# Side-chain swaps in a nanobody against arsenate reductase

A protein surface that mixes helices with loops, and nonpolar side chains with charged ones, sets a binder a chemical problem: it must displace water without leaving buried polar groups unpaired. Here the surface belongs to arsenate reductase from Imperialibacter, and the binder is a nanobody (VHH).

Target sequence: MIEGGSSEMIFVYNSKRDLDKQALAYISVFSDKIVKLDVQSSVLERSFLVDLSSRLGVGYQDLVDHECEQLKSQEYYLHLSTPKQYIDLIVKHPDYLKTPVLIYGDKAHFISKETDLLQLSFL

Starting nanobody: QLQLVESGGGLVQAGGSLRLSCTASGSTGNMGWFRQGPGKEREFVAFINRSGTDIYYADSVKGRFTISRDNAKNTLYLQMNSLKSEDTAVYYCAALSATPPNSQSVWGKGTRVTVSS

Here is the predicted structure of the unmutated complex.
């Protein structure tokens, strides 16, 4: 549900991360209308990422999981500096997207811990 | 309208055990336990789906708490072992109604657990 009318939610997550699976379990108590988008098995199009950045209110660099050890080990990581480079990176490697992300209505939120999950409790 | 009633809370010494129950007035889908400690925000404790095949725990309780359900009795359980003072909280049952497409989430009124040191 967008805040003005829709009940559907999109949950973008990484099935290899226990924290992402815990967050999915949490929100599943509050809705059975969750579209689940696992970055381990998904193709993320450029238009989706542009839209996601807008909904989150962040730049493309903030879509990248800068804590990912695999990404940080790449030589090119130190040279990332442009919006196009960040988008291209995530298109090529969807598992470098910062997760989990809850998308609902016109908005999106990164979900990390207790504070973020509290905003879901009134759903 | 689906209603949830928790029971089984009380005062228990650290290291002790307590079993909470949550009885639903009708069929439920996904269910979970949440808790709110003094001066803290509400937090997730455990999740179970209808068939009992998907179960998840918060890291702070994993290995000590066990969630289960009896669908014939419309009852959710939380077995709490090796209790610590930080487990002191009001425990809430939450459930998704089993009436698609109009599924709604419902909360119980809570049951208080106090763990004394």
């Amino acid at each position: 549900m967008i805040e003005g009318g829709s009940s559907e939610m999109i949950f973008v997550y990484n099935s290899k991360r226990d924290l992402d699976k815990q967050a999915l379990a949490y929100i599943s108590v509050f809705s059975d209308k969750i579209v689940k988008l696992d970055v381990q098995s998904s193709v993320l199009e450029r238009s989706f990422l542009v839209d996601l950045s807008s909904r989150l209110g962040v730049g493309y660099q903030d879509l990248v999981d800068h804590e990912c050890e695999q990404l940080k080990s790449q030589e090119y990581y130190l040279h990332l500096s442009t919006p196009k480079q960040y988008i291209d990176l995530i298109v090529k490697h969807p598992d470098y997207l910062k997760t989990p992300v809850l998308i609902y209505g016109d908005k999106a939120h990164f979900i990390s811990k207790e504070t973020d999950l509290l905003q879901l409790s009134f759903l | 309208q689906l209603q949830l009633v928790e029971s089984g809370g009380g005062l228990v010494q650290a290291g002790g055990s307590l079993r909470l129950s949550c009885t639903a007035s009708g069929s439920t889908g996904n269910m979970g336990w949440f808790r709110q400690g003094p001066g803290k925000e509400r937090e997730f404790v455990a999740f179970i789906n209808r068939s009992g095949t998907d179960i998840y725990y918060a890291d702070s309780v994993k290995g000590r708490f066990t969630i289960s359900r009896d669908n014939a009795k419309n009852t959710l359980y939380l077995q709490m072992n090796s209790l610590k003072s930080e487990d002191t909280a009001v425990y809430y049952c939450a459930a998704l109604s089993a009436t698609p497409p109009n599924s709604q989430s419902v909360w119980g009124k809570g049951t208080r657990v106090t763990v004394s040191s």

All structures and changes in binding are computed, and none is confirmed by experiment. Numbering is sequential along each chain and follows no antibody scheme. Each candidate is made from, and compared with, the best variant so far, called the working design.

## 1. A94Y

The swap puts a large phenol at the base of the nanobody's CDR3. Ala94 has no assignable contacts, because the starting design cannot be placed reliably on the target. The candidate is predicted to destabilize the complex. Its placement is also uncertain, leaving the cause unknown.

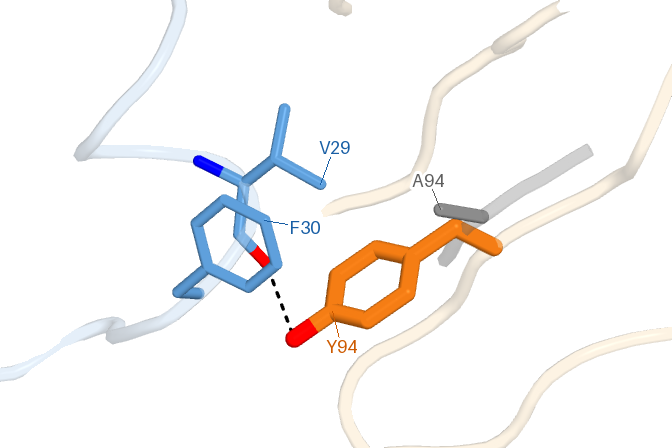
A94Y is shown with the old side chain gray, the new one orange, and target Val29 and Phe30 blue. Only one of the repeated predictions is pictured each time, with dashes for its possible hydrogen bonds; only those that persist from model to model count as bonds in the text.

## 2. N30Q, P101L

These swaps lengthen an amide in CDR1 and remove a rigid proline from CDR3, neither with known partners. Together they are expected to reduce affinity. No dependable structure emerges to explain why.

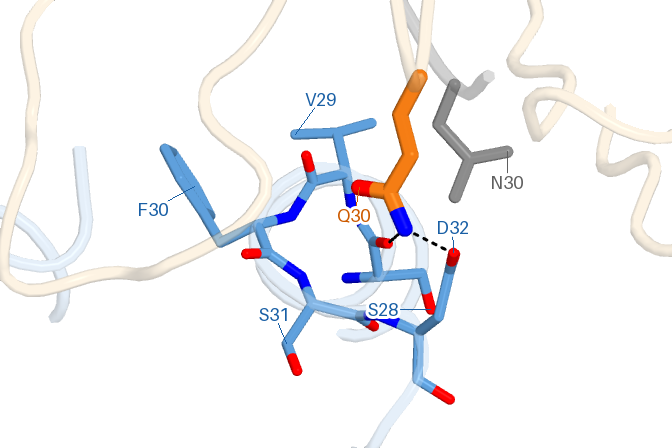
N30Q is shown with target Ser28 through Asp32.

## 3. G32L

Binder Gly32, just after CDR1 and without defined contacts, acquires a branched side chain. Leucine is predicted to destabilize the complex. Crowding is conceivable, but the binding geometry remains unresolved.

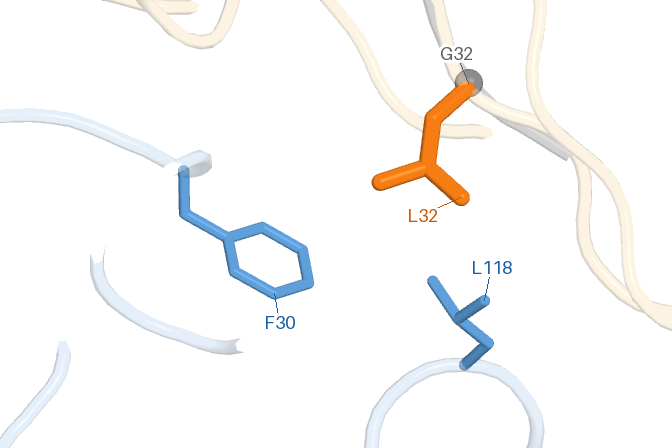
G32L is shown with target Phe30 and Leu118, the old binder overlaid on the new pose.

## 4. G32S, F47V, A94V, L96W

This candidate enlarges binder positions 32, 94 and 96 and removes a ring at the edge of CDR2. None of the old residues has established partners. The set is expected to reduce affinity, and without a credible placement no single swap can be blamed.

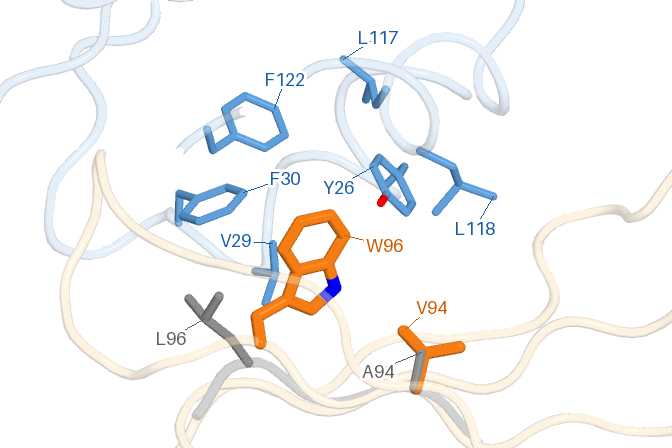
L96W and A94V appear with target Tyr26, Val29, Phe30 and Leu118, the old binder overlaid on the new pose.

## 5. S103N, S105I

Two CDR3 serines with undetermined contacts become asparagine and isoleucine. The pair is predicted to destabilize the complex, again without an interpretable interface. The starting nanobody remains the working design.

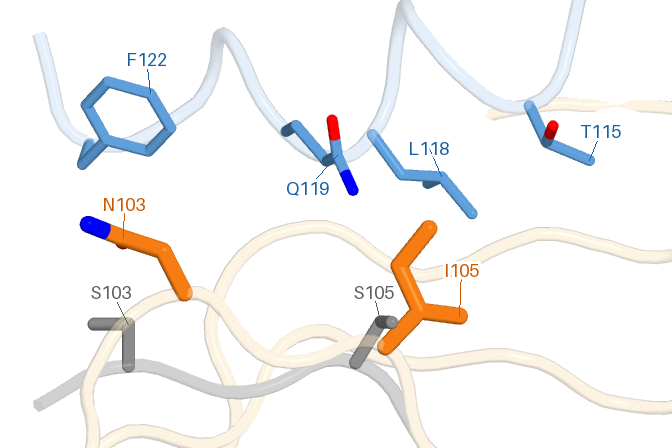
S105I and S103N appear with target Thr115, Leu118, Gln119 and Phe122, the old binder overlaid on the new pose.

## 6. L96Y

Leu96 in CDR3, whose partners are unknown, becomes tyrosine. This swap is expected to enhance affinity greatly and is carried forward. The nanobody now has a credible placement, with its Tyr96 against target Phe30. Contact between the two aromatic side chains plausibly buries nonpolar surface and helps settle the orientation.

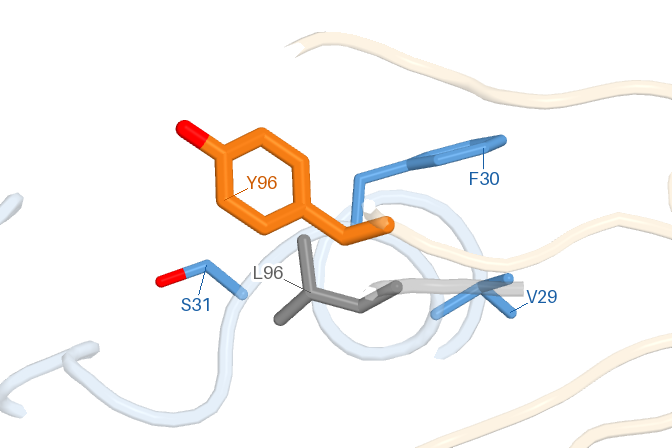
L96Y is shown with target Val29, Phe30 and Ser31, the old binder overlaid on the new pose.

## 7. F47M

Binder Phe47, which rests on target Ala25, Ser28 and Val29, becomes methionine. The candidate is predicted to destabilize the complex severely, and its placement becomes unreliable. A flexible thioether may cover these small helical residues less well than a flat ring.

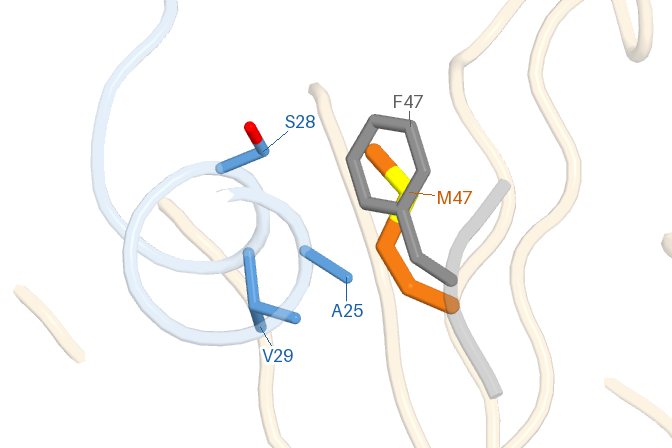
F47M is shown with target Ala25, Ser28 and Val29.

## 8. Y96I

Isoleucine replaces binder Tyr96, which lies against target Phe30. The swap is expected to reduce affinity sharply. As with leucine here, no clear binding mode results, suggesting that aliphatic bulk cannot stand in for the phenol.

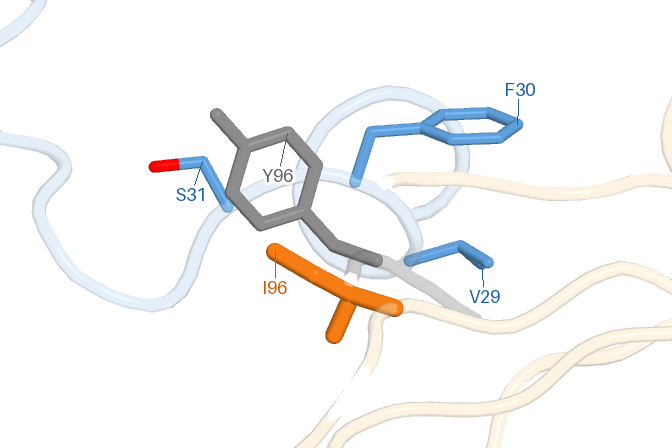
Y96I is shown with target Val29, Phe30 and Ser31.

## 9. M31F, G32F, A95M, S105Y

All four swaps add bulk. Binder Met31 and Gly32 graze target Val29, binder Ala95 grazes target Val29 and Phe30, and binder Ser105 sits against that same Phe30. The combination is predicted to destabilize the complex strongly. New contacts cannot be assigned, though so much added volume could crowd the interface or the nanobody's own fold.

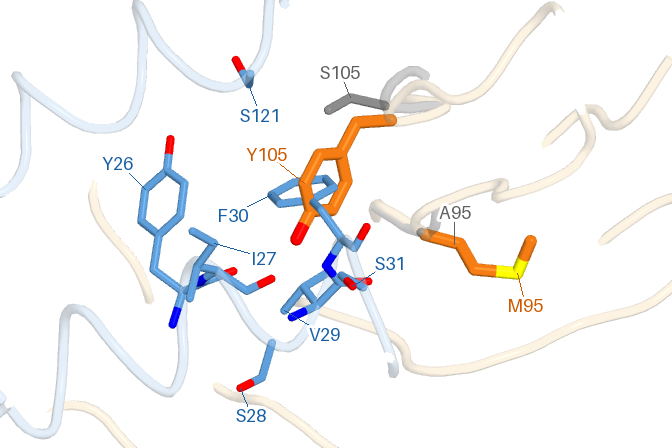
S105Y and A95M appear with target Tyr26 through Ser31 and Ser121, the variant overlaid on the earlier pose.

## 10. Y56T, A94F

Binder Tyr56, just beyond CDR2, covers target Lys21, Gln22 and Ala25, while binder Ala94 meets target Phe30. Shrinking the first and enlarging the second is expected to reduce affinity greatly. The orientation becomes uncertain. Lost helix coverage, crowding of target Phe30, or both could be responsible.

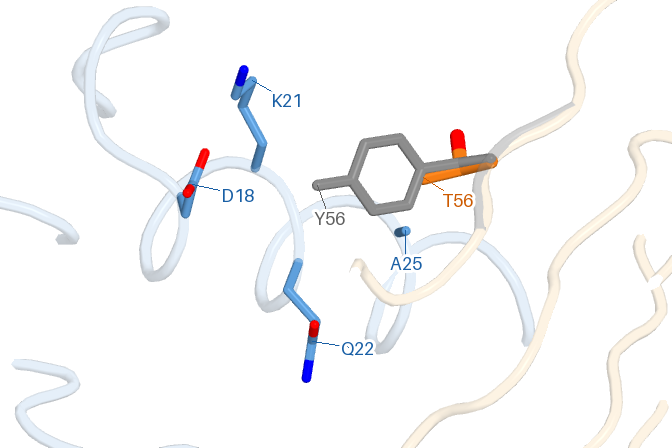
Y56T appears with target Asp18, Lys21, Gln22 and Ala25, the variant overlaid on the earlier pose.

## 11. M31E, D54N

Binder Met31, in light contact with target Val29, becomes acidic, while CDR2 Asp54, which brushes target Lys36, becomes neutral. These swaps are predicted to destabilize the complex severely and leave no trustworthy placement. A carboxylate in nonpolar surroundings or a lost attraction to the lysine might contribute.

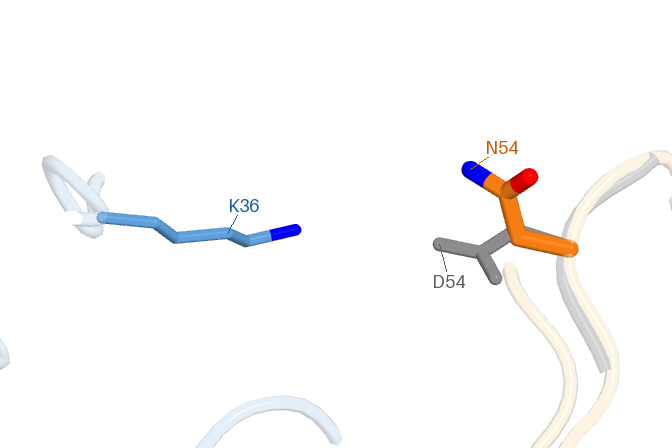
D54N is shown with target Lys36, the variant overlaid on the earlier pose.

## 12. N30F, M31F

Two adjacent CDR1 residues become phenylalanine. Binder Asn30 hydrogen-bonds to the backbone of target Ser28 and rests on target Ser28 and Val29, while binder Met31 skims that valine. The candidate is expected to reduce affinity sharply, and its contacts are unresolved. Phenylalanine cannot replace the amide's hydrogen bond, although bulk at either position may also matter.

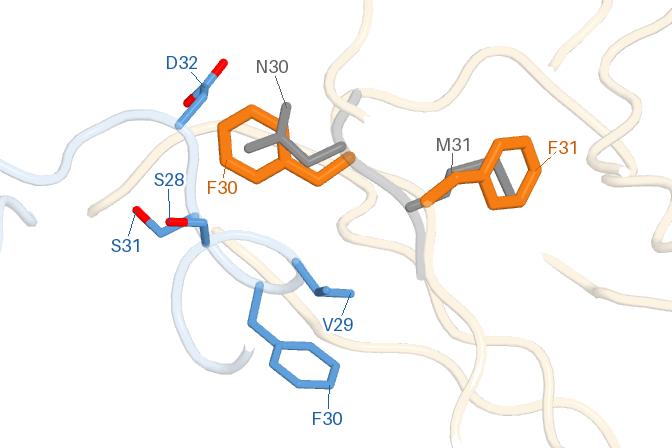
N30F and M31F appear with target Ser28 through Asp32, the variant overlaid on the earlier pose.

## 13. F47I

Isoleucine takes the place of binder Phe47, which covers target Ala25, Ser28 and Val29. It is predicted to destabilize the complex greatly, with no reliable orientation. Alongside the methionine result, this suggests that ring shape matters here beyond hydrophobicity.

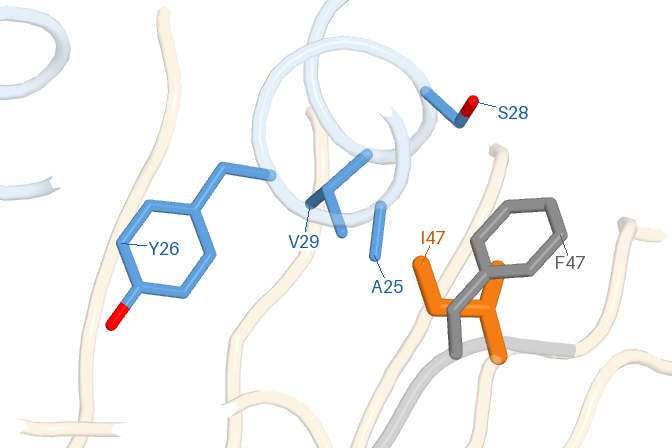
F47I is shown with target Ala25, Tyr26, Ser28 and Val29.

## 14. M31L, F47Y, Y96R, S105G

Before these swaps, binder Met31 grazes target Val29, binder Phe47 covers target Ala25, Ser28 and Val29, and binder Tyr96 and Ser105 meet target Phe30. The set is predicted to stabilize the complex, and all four swaps enter the working design.

Binder Leu31 and Tyr47 keep their predecessors' contacts, consistent with a preference for a ring at position 47. Binder Arg96 still lies against target Phe30 and adds a main-chain hydrogen bond with the backbone of target Val29. Binder Gly105 only brushes target Phe30, while binder Ser103 newly reaches target Leu123. CDR3 may have shifted, but the gain cannot be credited to any one swap.

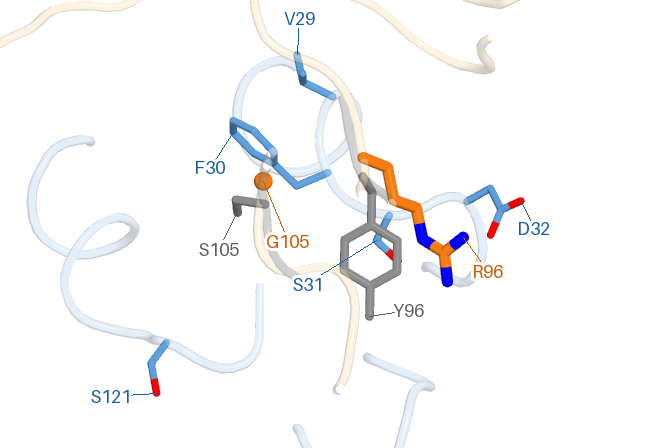
Y96R and S105G are shown with target Val29 through Asp32 and Ser121.

## 15. R96Y, P100V

Binder Arg96, which contacts target Val29 and Phe30, reverts to tyrosine. CDR3 Pro100, with no consistent target partner, becomes valine. The pair is expected to enhance affinity, and both swaps are kept.

Binder Tyr96 now nestles among target Gly5, Val29, Phe30, Ser31 and Asp32, hydrogen-bonding to both the backbone and side chain of that aspartate. Binder Val100 lightly touches target Gly4 and Gly5, and binder Ser103 loses its contact with target Leu123. Removing the proline may let the loop seat the tyrosine more fully.

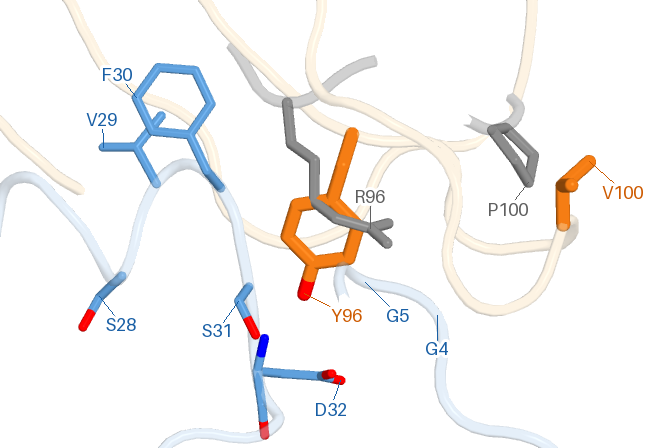
R96Y and P100V are shown with target Gly4, Gly5 and Ser28 through Asp32.

## 16. Y96R

With binder Val100 retained, arginine replaces the Tyr96 that spans target Gly5 and Val29 through Asp32. This single swap is predicted to destabilize the complex strongly. The arginine touches only target Phe30, also hydrogen-bonding to its backbone. The tyrosine's broader packing and bonds to target Asp32 probably explain the difference, so candidate 14 may have improved despite its arginine.

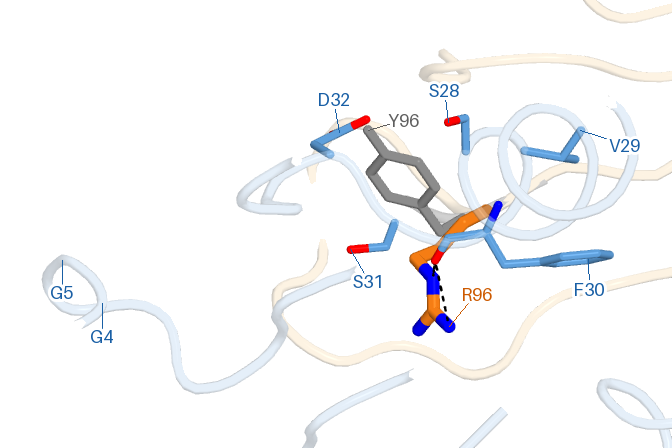
Y96R is shown with target Gly4, Gly5 and Ser28 through Asp32.

## 17. Y47H, N102L

Binder Tyr47, lying on target Ala25, Ser28 and Val29, becomes histidine. CDR3 Asn102, whose backbone hydrogen-bonds with that of target Gly5, becomes leucine. The candidate is expected to reduce affinity greatly and cannot be placed with confidence. The smaller, more polar ring may suit the helix poorly, or leucine may reshape the loop, and the two effects are not separated.

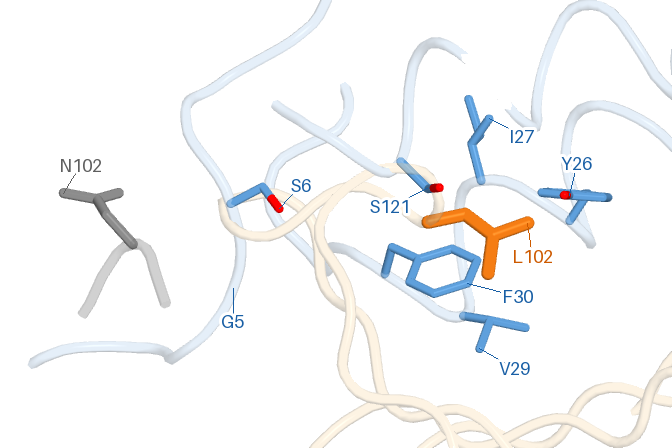
N102L appears with target residues including Gly5, Ser6, Val29 and Phe30, the variant overlaid on the earlier pose.

## What the target asks of a binder

Candidate 15 is the best overall. It differs from the start by M31L, F47Y, L96Y, P100V and S105G, which together are expected to enhance affinity greatly. Its interface is modelled with moderate confidence.

Final nanobody: QLQLVESGGGLVQAGGSLRLSCTASGSTGNLGWFRQGPGKEREFVAYINRSGTDIYYADSVKGRFTISRDNAKNTLYLQMNSLKSEDTAVYYCAAYSATVPNSQGVWGKGTRVTVSS

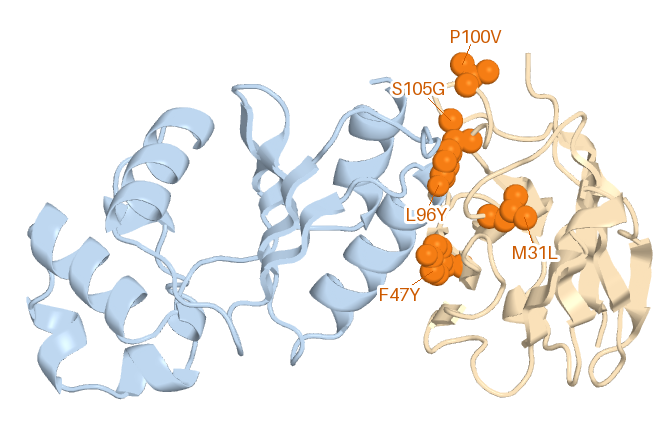
The whole final complex shows the target in pale blue, the binder in pale orange, and side chains that differ from the start as orange spheres.

The predictions favor aromatic coverage of the target helix from Lys21 to Phe30, with hydrogen bonds at its end and in nearby loops. The best-supported choices are tyrosine at binder position 96, which joins packing against target Phe30 with polar bonds to target Asp32, and phenylalanine or tyrosine at binder position 47.

Other positions have less direct support. Binder Phe34, Trp107 and the small Ala94 gather around target Phe30, and binder Phe44 and Tyr56 extend the cover toward target Gln22. The amide of binder Asn30 bonds to the backbone of target Ser28 and Ser31, while the main chain of binder Asn102 and Ser103 pairs with target Gly5.

The predictions disfavor aliphatic side chains at binder positions 47 and 96, and arginine in place of a well-seated Tyr96. More tentatively, they argue against adding bulk at binder positions 32 and 94 or giving up binder Asn30 and Tyr56.